# Designing a minibinder against cytochrome P460

The target is cytochrome P460 from Myxococcota, possibly a single domain of the protein.

Target sequence: MPVRRAALAGSVAVLLAACSNQHPESAEALWDELQAADYQAWARAPGYEARRPSATVHGDEVEIFINDVVVEALAGGPLGAWPDGSVVVKDGFEAGEPHIVVAMQKRGDAWFFAEYETSGEVVYSGDPHACTRCHDDGDDGILAFALPQ

The site comprises a stretch from A41 to E49, mostly loop, and a helical segment running from D68 to A75. The binder has 68 residues and faces the site with two helices.

Starting design: SAAKYRALIRYYENLLARLRERQRERRRRSRRGPRSRDDRAADERLERVIRAVEQRLDQLRQQLAAAQ

Backbone model:
């Protein structure tokens, strides 16, 4: 096999991963934290008390879970931004089967996004355009529910 | 507007019940062994979250009464 072809193939794969999966080790750590926390036992987002249909790219049905930072923020009154440490996790389904897990975590003033296969394998991480192109239109990044008034 | 407040009250009541059950479970575990700094911090946060939800429910109930 020509060395030039192997080198080119490796370079293309690395560049594509850097554009979409920017911070794989950080996303892996987040996955482990979510599993250890048993995020599926967290509070459900307002309007998502049960699995429901979704028109988003994350599946034909979704479940949305929020951590205690988000719960406290929702209960606490008017905010202009979600607090540091806010975590929102969405389980996406296709034809009744788990398909995808997506998460967003507030880190300072910016969101860290991650998309996982159900195995925990990281597909996207960081702030790739695939995530921000929709989430920039949200209420400080969140599309599924609003900042408290 | 009354319907909005009733929906939010239902949401927060169900949430509060789950938070209180989690608090009871954590209290049962603490009686069985020593608590780490991280465990104590988590207990303090849970207590704070419960108070915030209770206060929000009081506000929503007042708003519902005013809207009827």
């Amino acid at each position: 096999m020509p060395v030039r072809r192997a080198a080119l193939a490796g370079s293309v794969a690395v560049l594509l991963a850097a554009c979409s999966n920017q911070h794989p080790e950080s996303a892996e750590a987040l996955w482990d934290e979510l599993q250890a926390a048993d995020y599926q036992a967290w509070a459900r987002a307002p309007g998502y008390e049960a699995r429901r249909p979704s028109a988003t790219v994350h599946g034909d049905e979704v479940e949305i879970f929020i951590n205690d930072v988000v719960v406290e923020a929702l209960a606490g009154g008017p905010l202009g931004a979600w607090p540091d440490g806010s975590v929102v996790v969405k389980d996406g389904f296709e034809a009744g089967e788990p398909h995808i897990v997506v998460a967003m975590q507030k880190r300072g003033d910016a969101w860290f996004f991650a998309e996982y296969e159900t195995s925990g394998e990281v597909v996207y991480s960081g702030d790739p355009h695939a995530c921000t192109r929709c989430h920039d239109d949200g209420d400080d990044g969140i599309l599924a529910f609003a900042l408290p008034q | 507007s009354a319907a909005k407040y009733r929906a939010l009250i239902r949401y927060y009541e169900n949430l509060l019940a789950r938070l209180r059950e989690r608090q009871r479970e954590r209290r049962r575990r603490s009686r069985r062994g020593p608590r780490s700094r991280d465990d104590r911090a988590a207990d303090e946060r849970l207590e704070r979250v419960i108070r915030a939800v209770e206060q929000r429910l009081d506000q929503l109930r007042q708003q519902l009464a005013a809207a009827q």

All structures and binding outcomes here are computed, not measured. Each design is built from, and compared with, the best one so far, called the parent sequence. Substitutions always refer to the binder.

## Design 1

Problem. A17, in helix 1, makes no steady contact with the target. Should A17P be considered a downgrade?

Solution. No, it is a predicted upgrade and is carried forward. P17 makes no steady contact either. Elsewhere, binder Y12 gains contact with target A75, while binder R48 stops packing against target E72. Proline usually disrupts helices, and the contacts do not explain the gain.

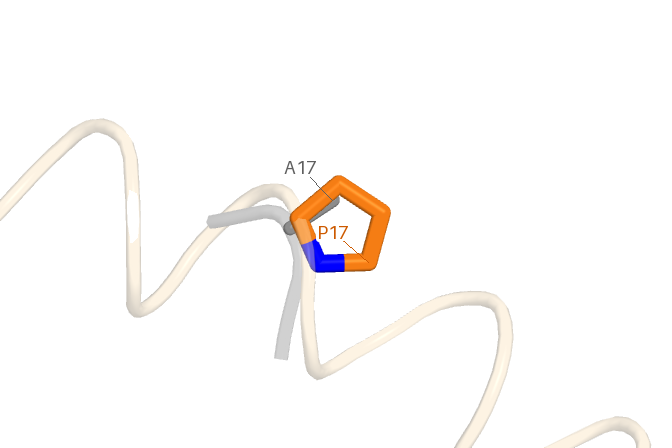
A17P, with no target residue near enough to draw; close-ups show old side chains in gray, new ones in orange and target residues in blue. Each close-up shows one of several predicted models, with close polar atoms joined by dashes; some don't hold up in repeat predictions, and the text doesn't count them.

## Design 2

Problem. In helix 1, Y12 hydrogen-bonds to the backbone of target L74 and touches A75, L15 rests on target A43, and R18 has no steady partner. Does binding survive Y12W/L15V/R18N intact?

Solution. Yes, predicted binding improves, and this becomes the parent sequence. W12 packs against target V71, L74 and A75, V15 still touches A43, and N18 hydrogen-bonds to the A41 backbone. Binder R48 also regains its packing on target E72. The broader ring and new hydrogen bond may both help, but their effects cannot be separated here.

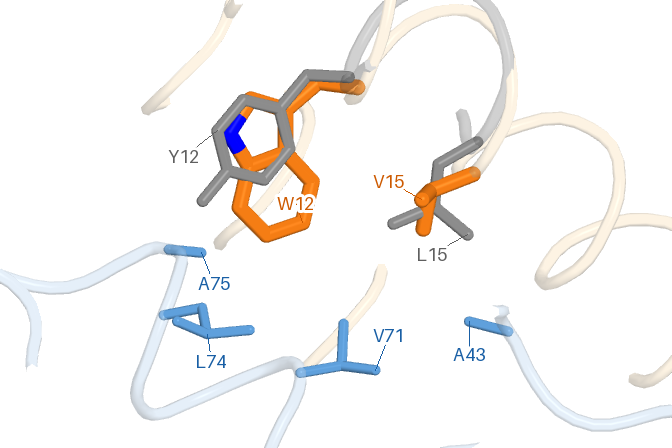
Y12W and L15V beside target A43, V71, L74 and A75.

## Design 3

Problem. Y11, in helix 1, hydrogen-bonds to the backbone of target R44 and lies against A45, P46 and E49. N18 bonds to target A41, and R56, in helix 2, touches target A75. True or false: Y11H/N18M/R56T would impair recognition.

Solution. True, predicted recognition is severely impaired, and no reliable bound arrangement emerges. Several interactions are put at risk together, so no single substitution can be blamed.

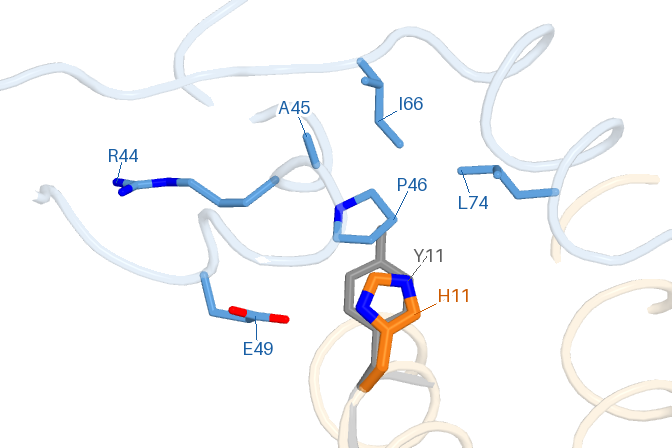
Y11H overlaid on the parent's pose, near target R44, A45, P46 and E49.

## Design 4

Problem. N18 hydrogen-bonds to the backbone of target A41. We need a binder at least as good as the parent sequence. Does N18D clear that bar?

Solution. No, it is predicted to fall short. D18 finds no steady partner, and binder R45 loses contact with target V69. Aspartate matches asparagine in size but lacks its amide hydrogens, so it probably cannot donate the same bond.

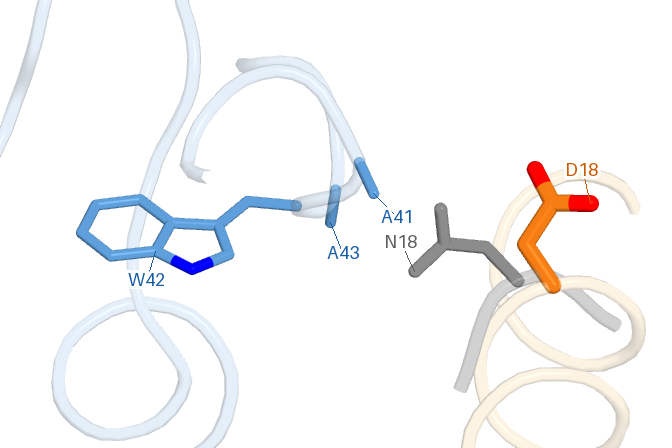
N18D beside target A41, W42 and A43.

## Design 5

Problem. Y11 lies against target A45, P46 and E49 and bonds to the R44 backbone. Is Y11Q predicted to strengthen or weaken binding?

Solution. It is predicted to weaken it greatly, leaving the binder's placement uncertain. Glutamine can form hydrogen bonds, but probably lacks the reach and flat surface that tyrosine offers this loop.

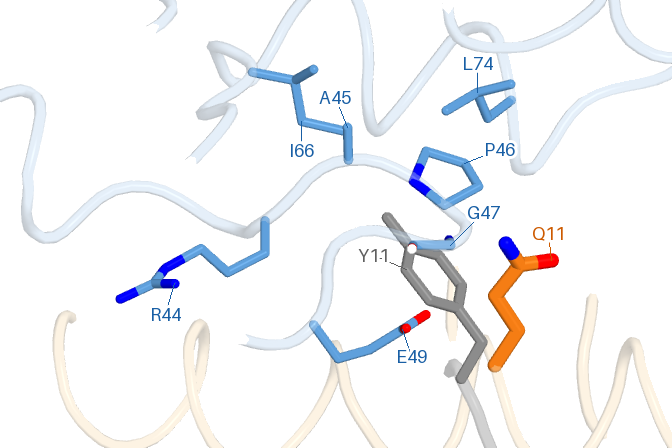
Y11Q near target R44, A45, P46 and E49.

## Design 6

Problem. N18 is hydrogen-bonded to the backbone of target A41. Does N18F improve complementarity at the interface?

Solution. No, predicted binding worsens sharply. F18 makes no steady contact, binder R45 stops packing on target D68 and V69, and binder V49 loses target D68. Like aspartate, phenylalanine has no side-chain donor, and its bulk may further disturb the fit.

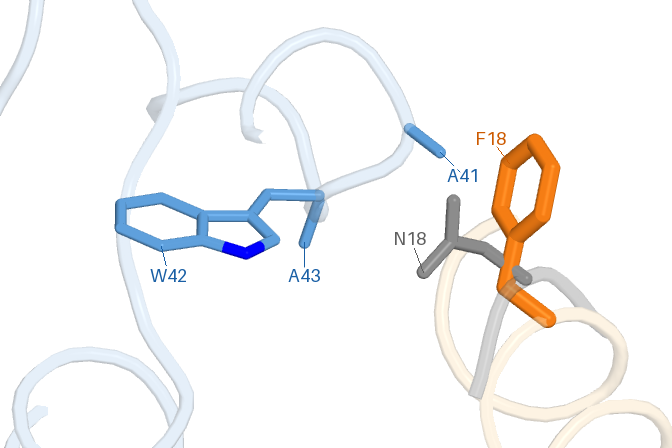
N18F beside target A41, W42 and A43.

## Design 7

Problem. R22, in helix 1, touches target A41 and forms a salt bridge with D68. In helix 2, R48 packs and pairs with target E72, and A52 grazes target A75. Should R22F/R48A/A52L be considered a downgrade?

Solution. Yes, a large predicted downgrade, with no dependable docking. Removing the salt bridges to this acidic helix is a plausible cause, though the larger leucine could also crowd it.

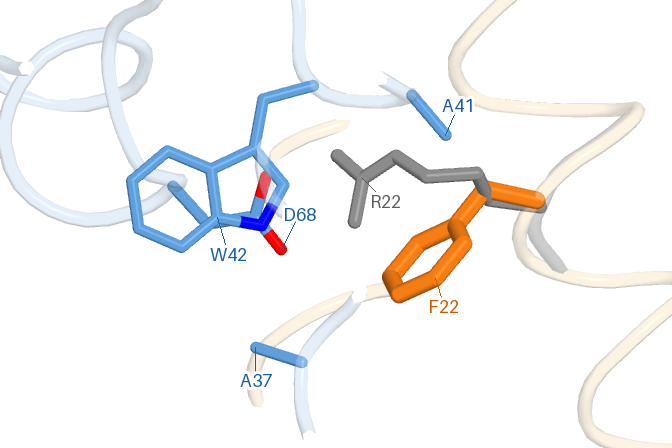
R22F overlaid on the parent's pose, near target A37, A41, W42 and D68.

## Design 8

Problem. V53, in helix 2, only brushes target V71 and A75. Does binding survive V53F intact?

Solution. No, predicted binding weakens drastically, and the binder cannot be placed with confidence. Light contact need not mean spare room, and the ring may be too large for this space.

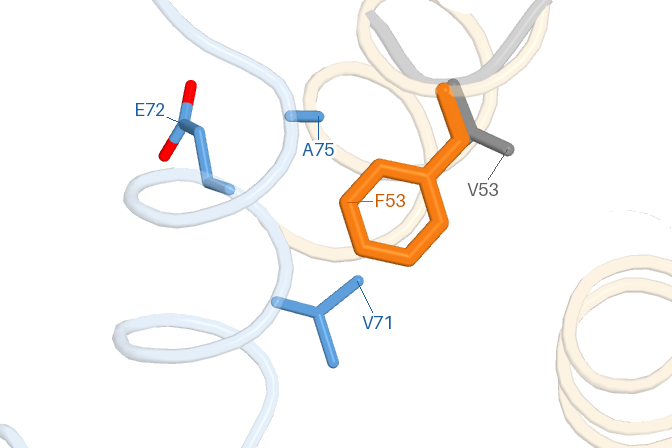
V53F overlaid on the parent's pose, near target V71, E72 and A75.

## Design 9

Problem. Y11 lies along the target's R44–P46 loop, W12 covers target V71, L74 and A75, and A52 grazes A75. True or false: Y11E/W12F/A52L would impair recognition.

Solution. True, predicted recognition is badly impaired, with no convincing complex. Glutamate removes the ring at position 11 and could repel target E49, but the other substitutions may share the blame.

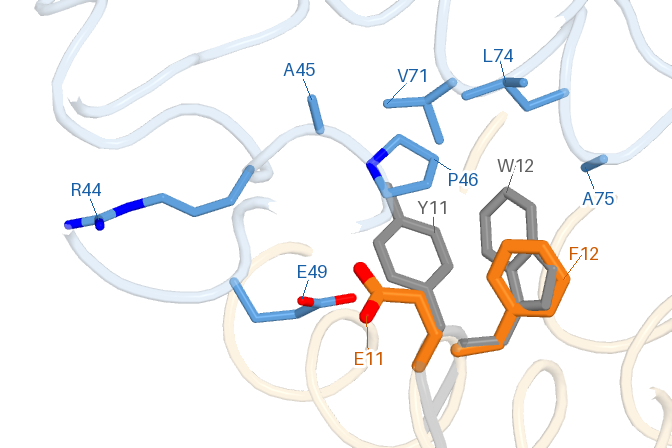
Y11E and W12F overlaid on the parent's pose, near target R44, P46, E49, V71, L74 and A75.

## Design 10

Problem. L46, in helix 2, makes marginal contact with target D68. Is L46I at least as good as the parent sequence?

Solution. Yes, it roughly matches it in predicted binding, though the parent sequence is retained. I46 is just as peripheral, which probably explains why exchanging similar hydrophobic side chains matters little.

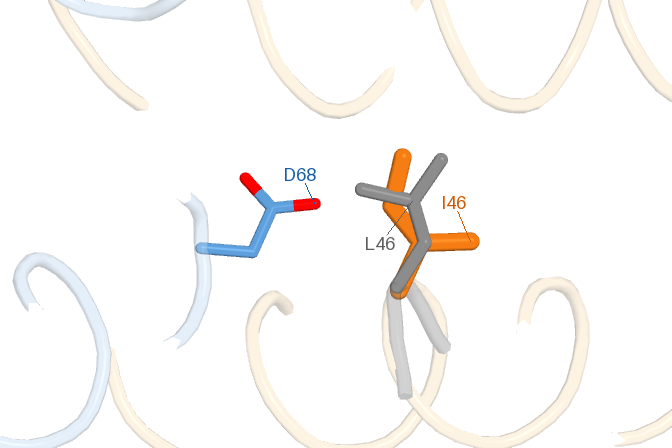
L46I beside target D68.

## Design 11

Problem. V49, in helix 2, packs against target D68, V71 and E72. Is V49A predicted to strengthen or weaken binding?

Solution. It is predicted to strengthen it, and V49A joins the parent sequence. A49 keeps D68 and V71 but lets go of E72. Binder L19, R22 and L46 gain packing on target V71, W42 and D68, respectively, while binder W12 loses V71 and R45 loses D68. The smaller side chain may let the helices settle more snugly against the target.

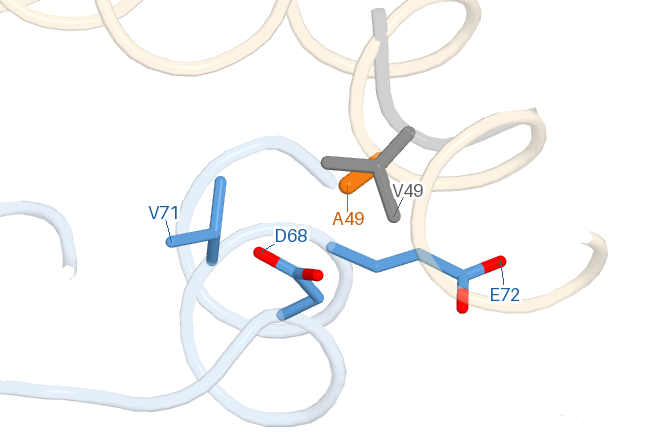
V49A beside target D68, V71 and E72.

## Design 12

Problem. L19, in helix 1, touches target V71, and L46 touches target D68. R56 rests on target A75 and now hydrogen-bonds to the backbone of A75 and G76. Does L19D/L46M/R56N improve complementarity?

Solution. No, predicted binding is far worse, and no trustworthy arrangement is found. Aspartate is a poor partner for valine, and asparagine may be too short to replace arginine, but neither effect is isolated.

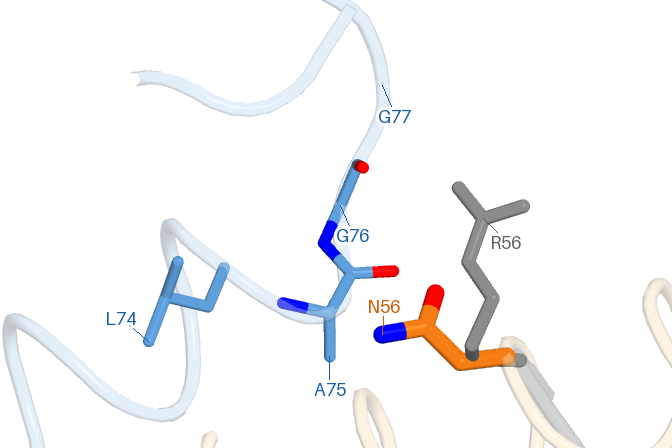
R56N overlaid on the parent's pose, near target L74, A75, G76 and G77.

## Design 13

Problem. R56 touches target A75 and bonds to the backbone of A75 and G76, where the target helix ends. Should R56E be considered a downgrade?

Solution. Yes, a large predicted downgrade. The binder shifts, with E56 bonding to target Y124 and touching A130, and binder L19 loses target V71. A helix's C-terminal end exposes carbonyl oxygens, which likely suit arginine's positive charge and hydrogen-bond donors far better than a carboxylate.

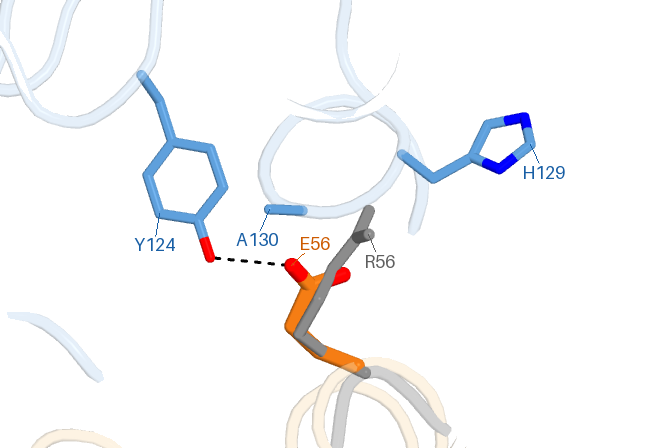
R56E with the two designs superimposed, near target Y124, H129 and A130.

## Design 14

Problem. W12 packs against target L74 and A75. Does binding survive W12Q intact?

Solution. No, predicted binding weakens greatly. Q12 has no steady contact and the binder moves, with Y11, R22 and L46 losing their packing on target E49, W42 and D68, respectively. The large ring probably anchors helix 1 on a nonpolar patch that glutamine covers poorly.

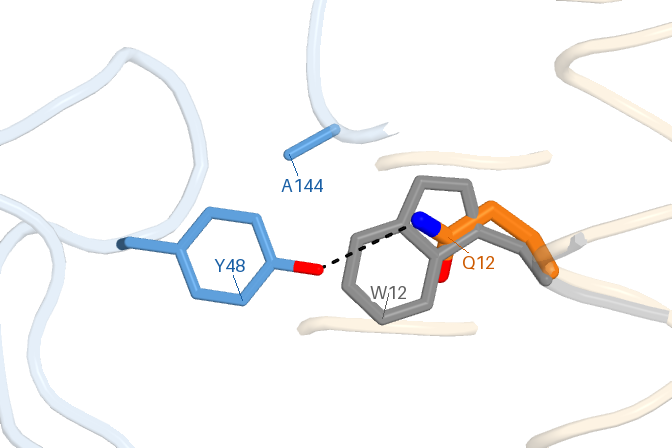
W12Q with the two designs superimposed, near target Y48 and A144.

## Design 15

Problem. R48 packs against target E72 and forms a salt bridge with it. True or false: R48I would impair recognition.

Solution. True, predicted recognition is impaired. I48 still touches E72 but cannot pair with its charge. Binder L19, R22 and L46 also lose packing on target V71, A41 and D68, respectively, suggesting that the salt bridge steadies the wider interface.

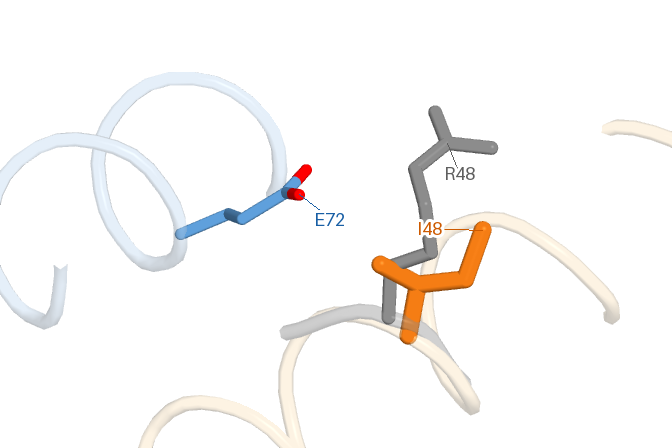
R48I beside target E72.

## Design 16

Problem. V53 sits in light contact with target V71 and A75. Is V53Q at least as good as the parent sequence?

Solution. No, it is predicted to fall far short, with no reliable placement on the target. Glutamine and phenylalanine differ in polarity but both extend beyond valine, so this position probably needs a compact side chain.

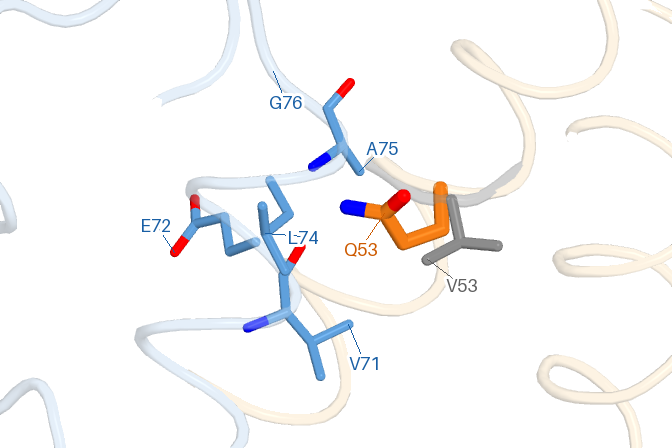
V53Q overlaid on the parent's pose, near target V71, E72 and A75.

## The best design and what the target wants

Design 11 is the best overall, carrying Y12W/L15V/A17P/R18N/V49A. Its interface is modelled confidently, and it is predicted to bind far better than the starting design.

Final sequence: SAAKYRALIRYWENVLPNLRERQRERRRRSRRGPRSRDDRAADERLERAIRAVEQRLDQLRQQLAAAQ

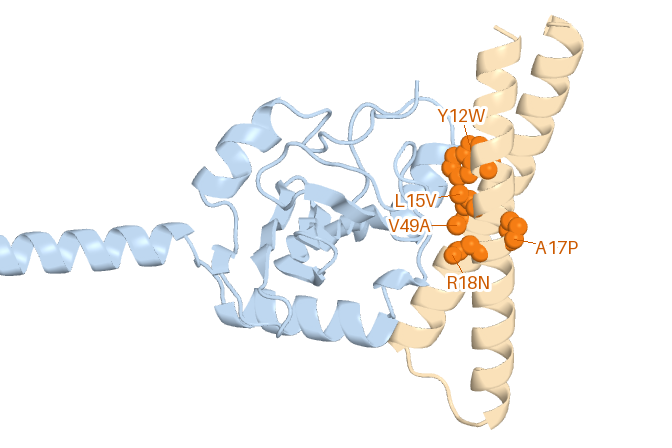
The final complex, with the target pale blue, the binder pale orange and side chains that differ from the start as orange spheres.

On helix 1, the predictions favor tyrosine at binder position 11 against the target's R44–P46 loop, tryptophan at 12 over L74 and A75, and asparagine at 18 to bond with the A41 backbone. Nonpolar V15 and L19 meet target A43 and V71, and R22 pairs with target D68, though none of these is tested alone.

On helix 2, they favor arginine at 48 for target E72 and at 56 for the backbone of A75 and G76. Compact side chains suit the positions between them, alanine at 49 and valine at 53, while 46 tolerates leucine or isoleucine.

The predictions advise against trading the rings at 11 or 12 for glutamine, removing the hydrogen-bond donor at 18, enlarging 53, or giving up the positive charge at 48 or 56.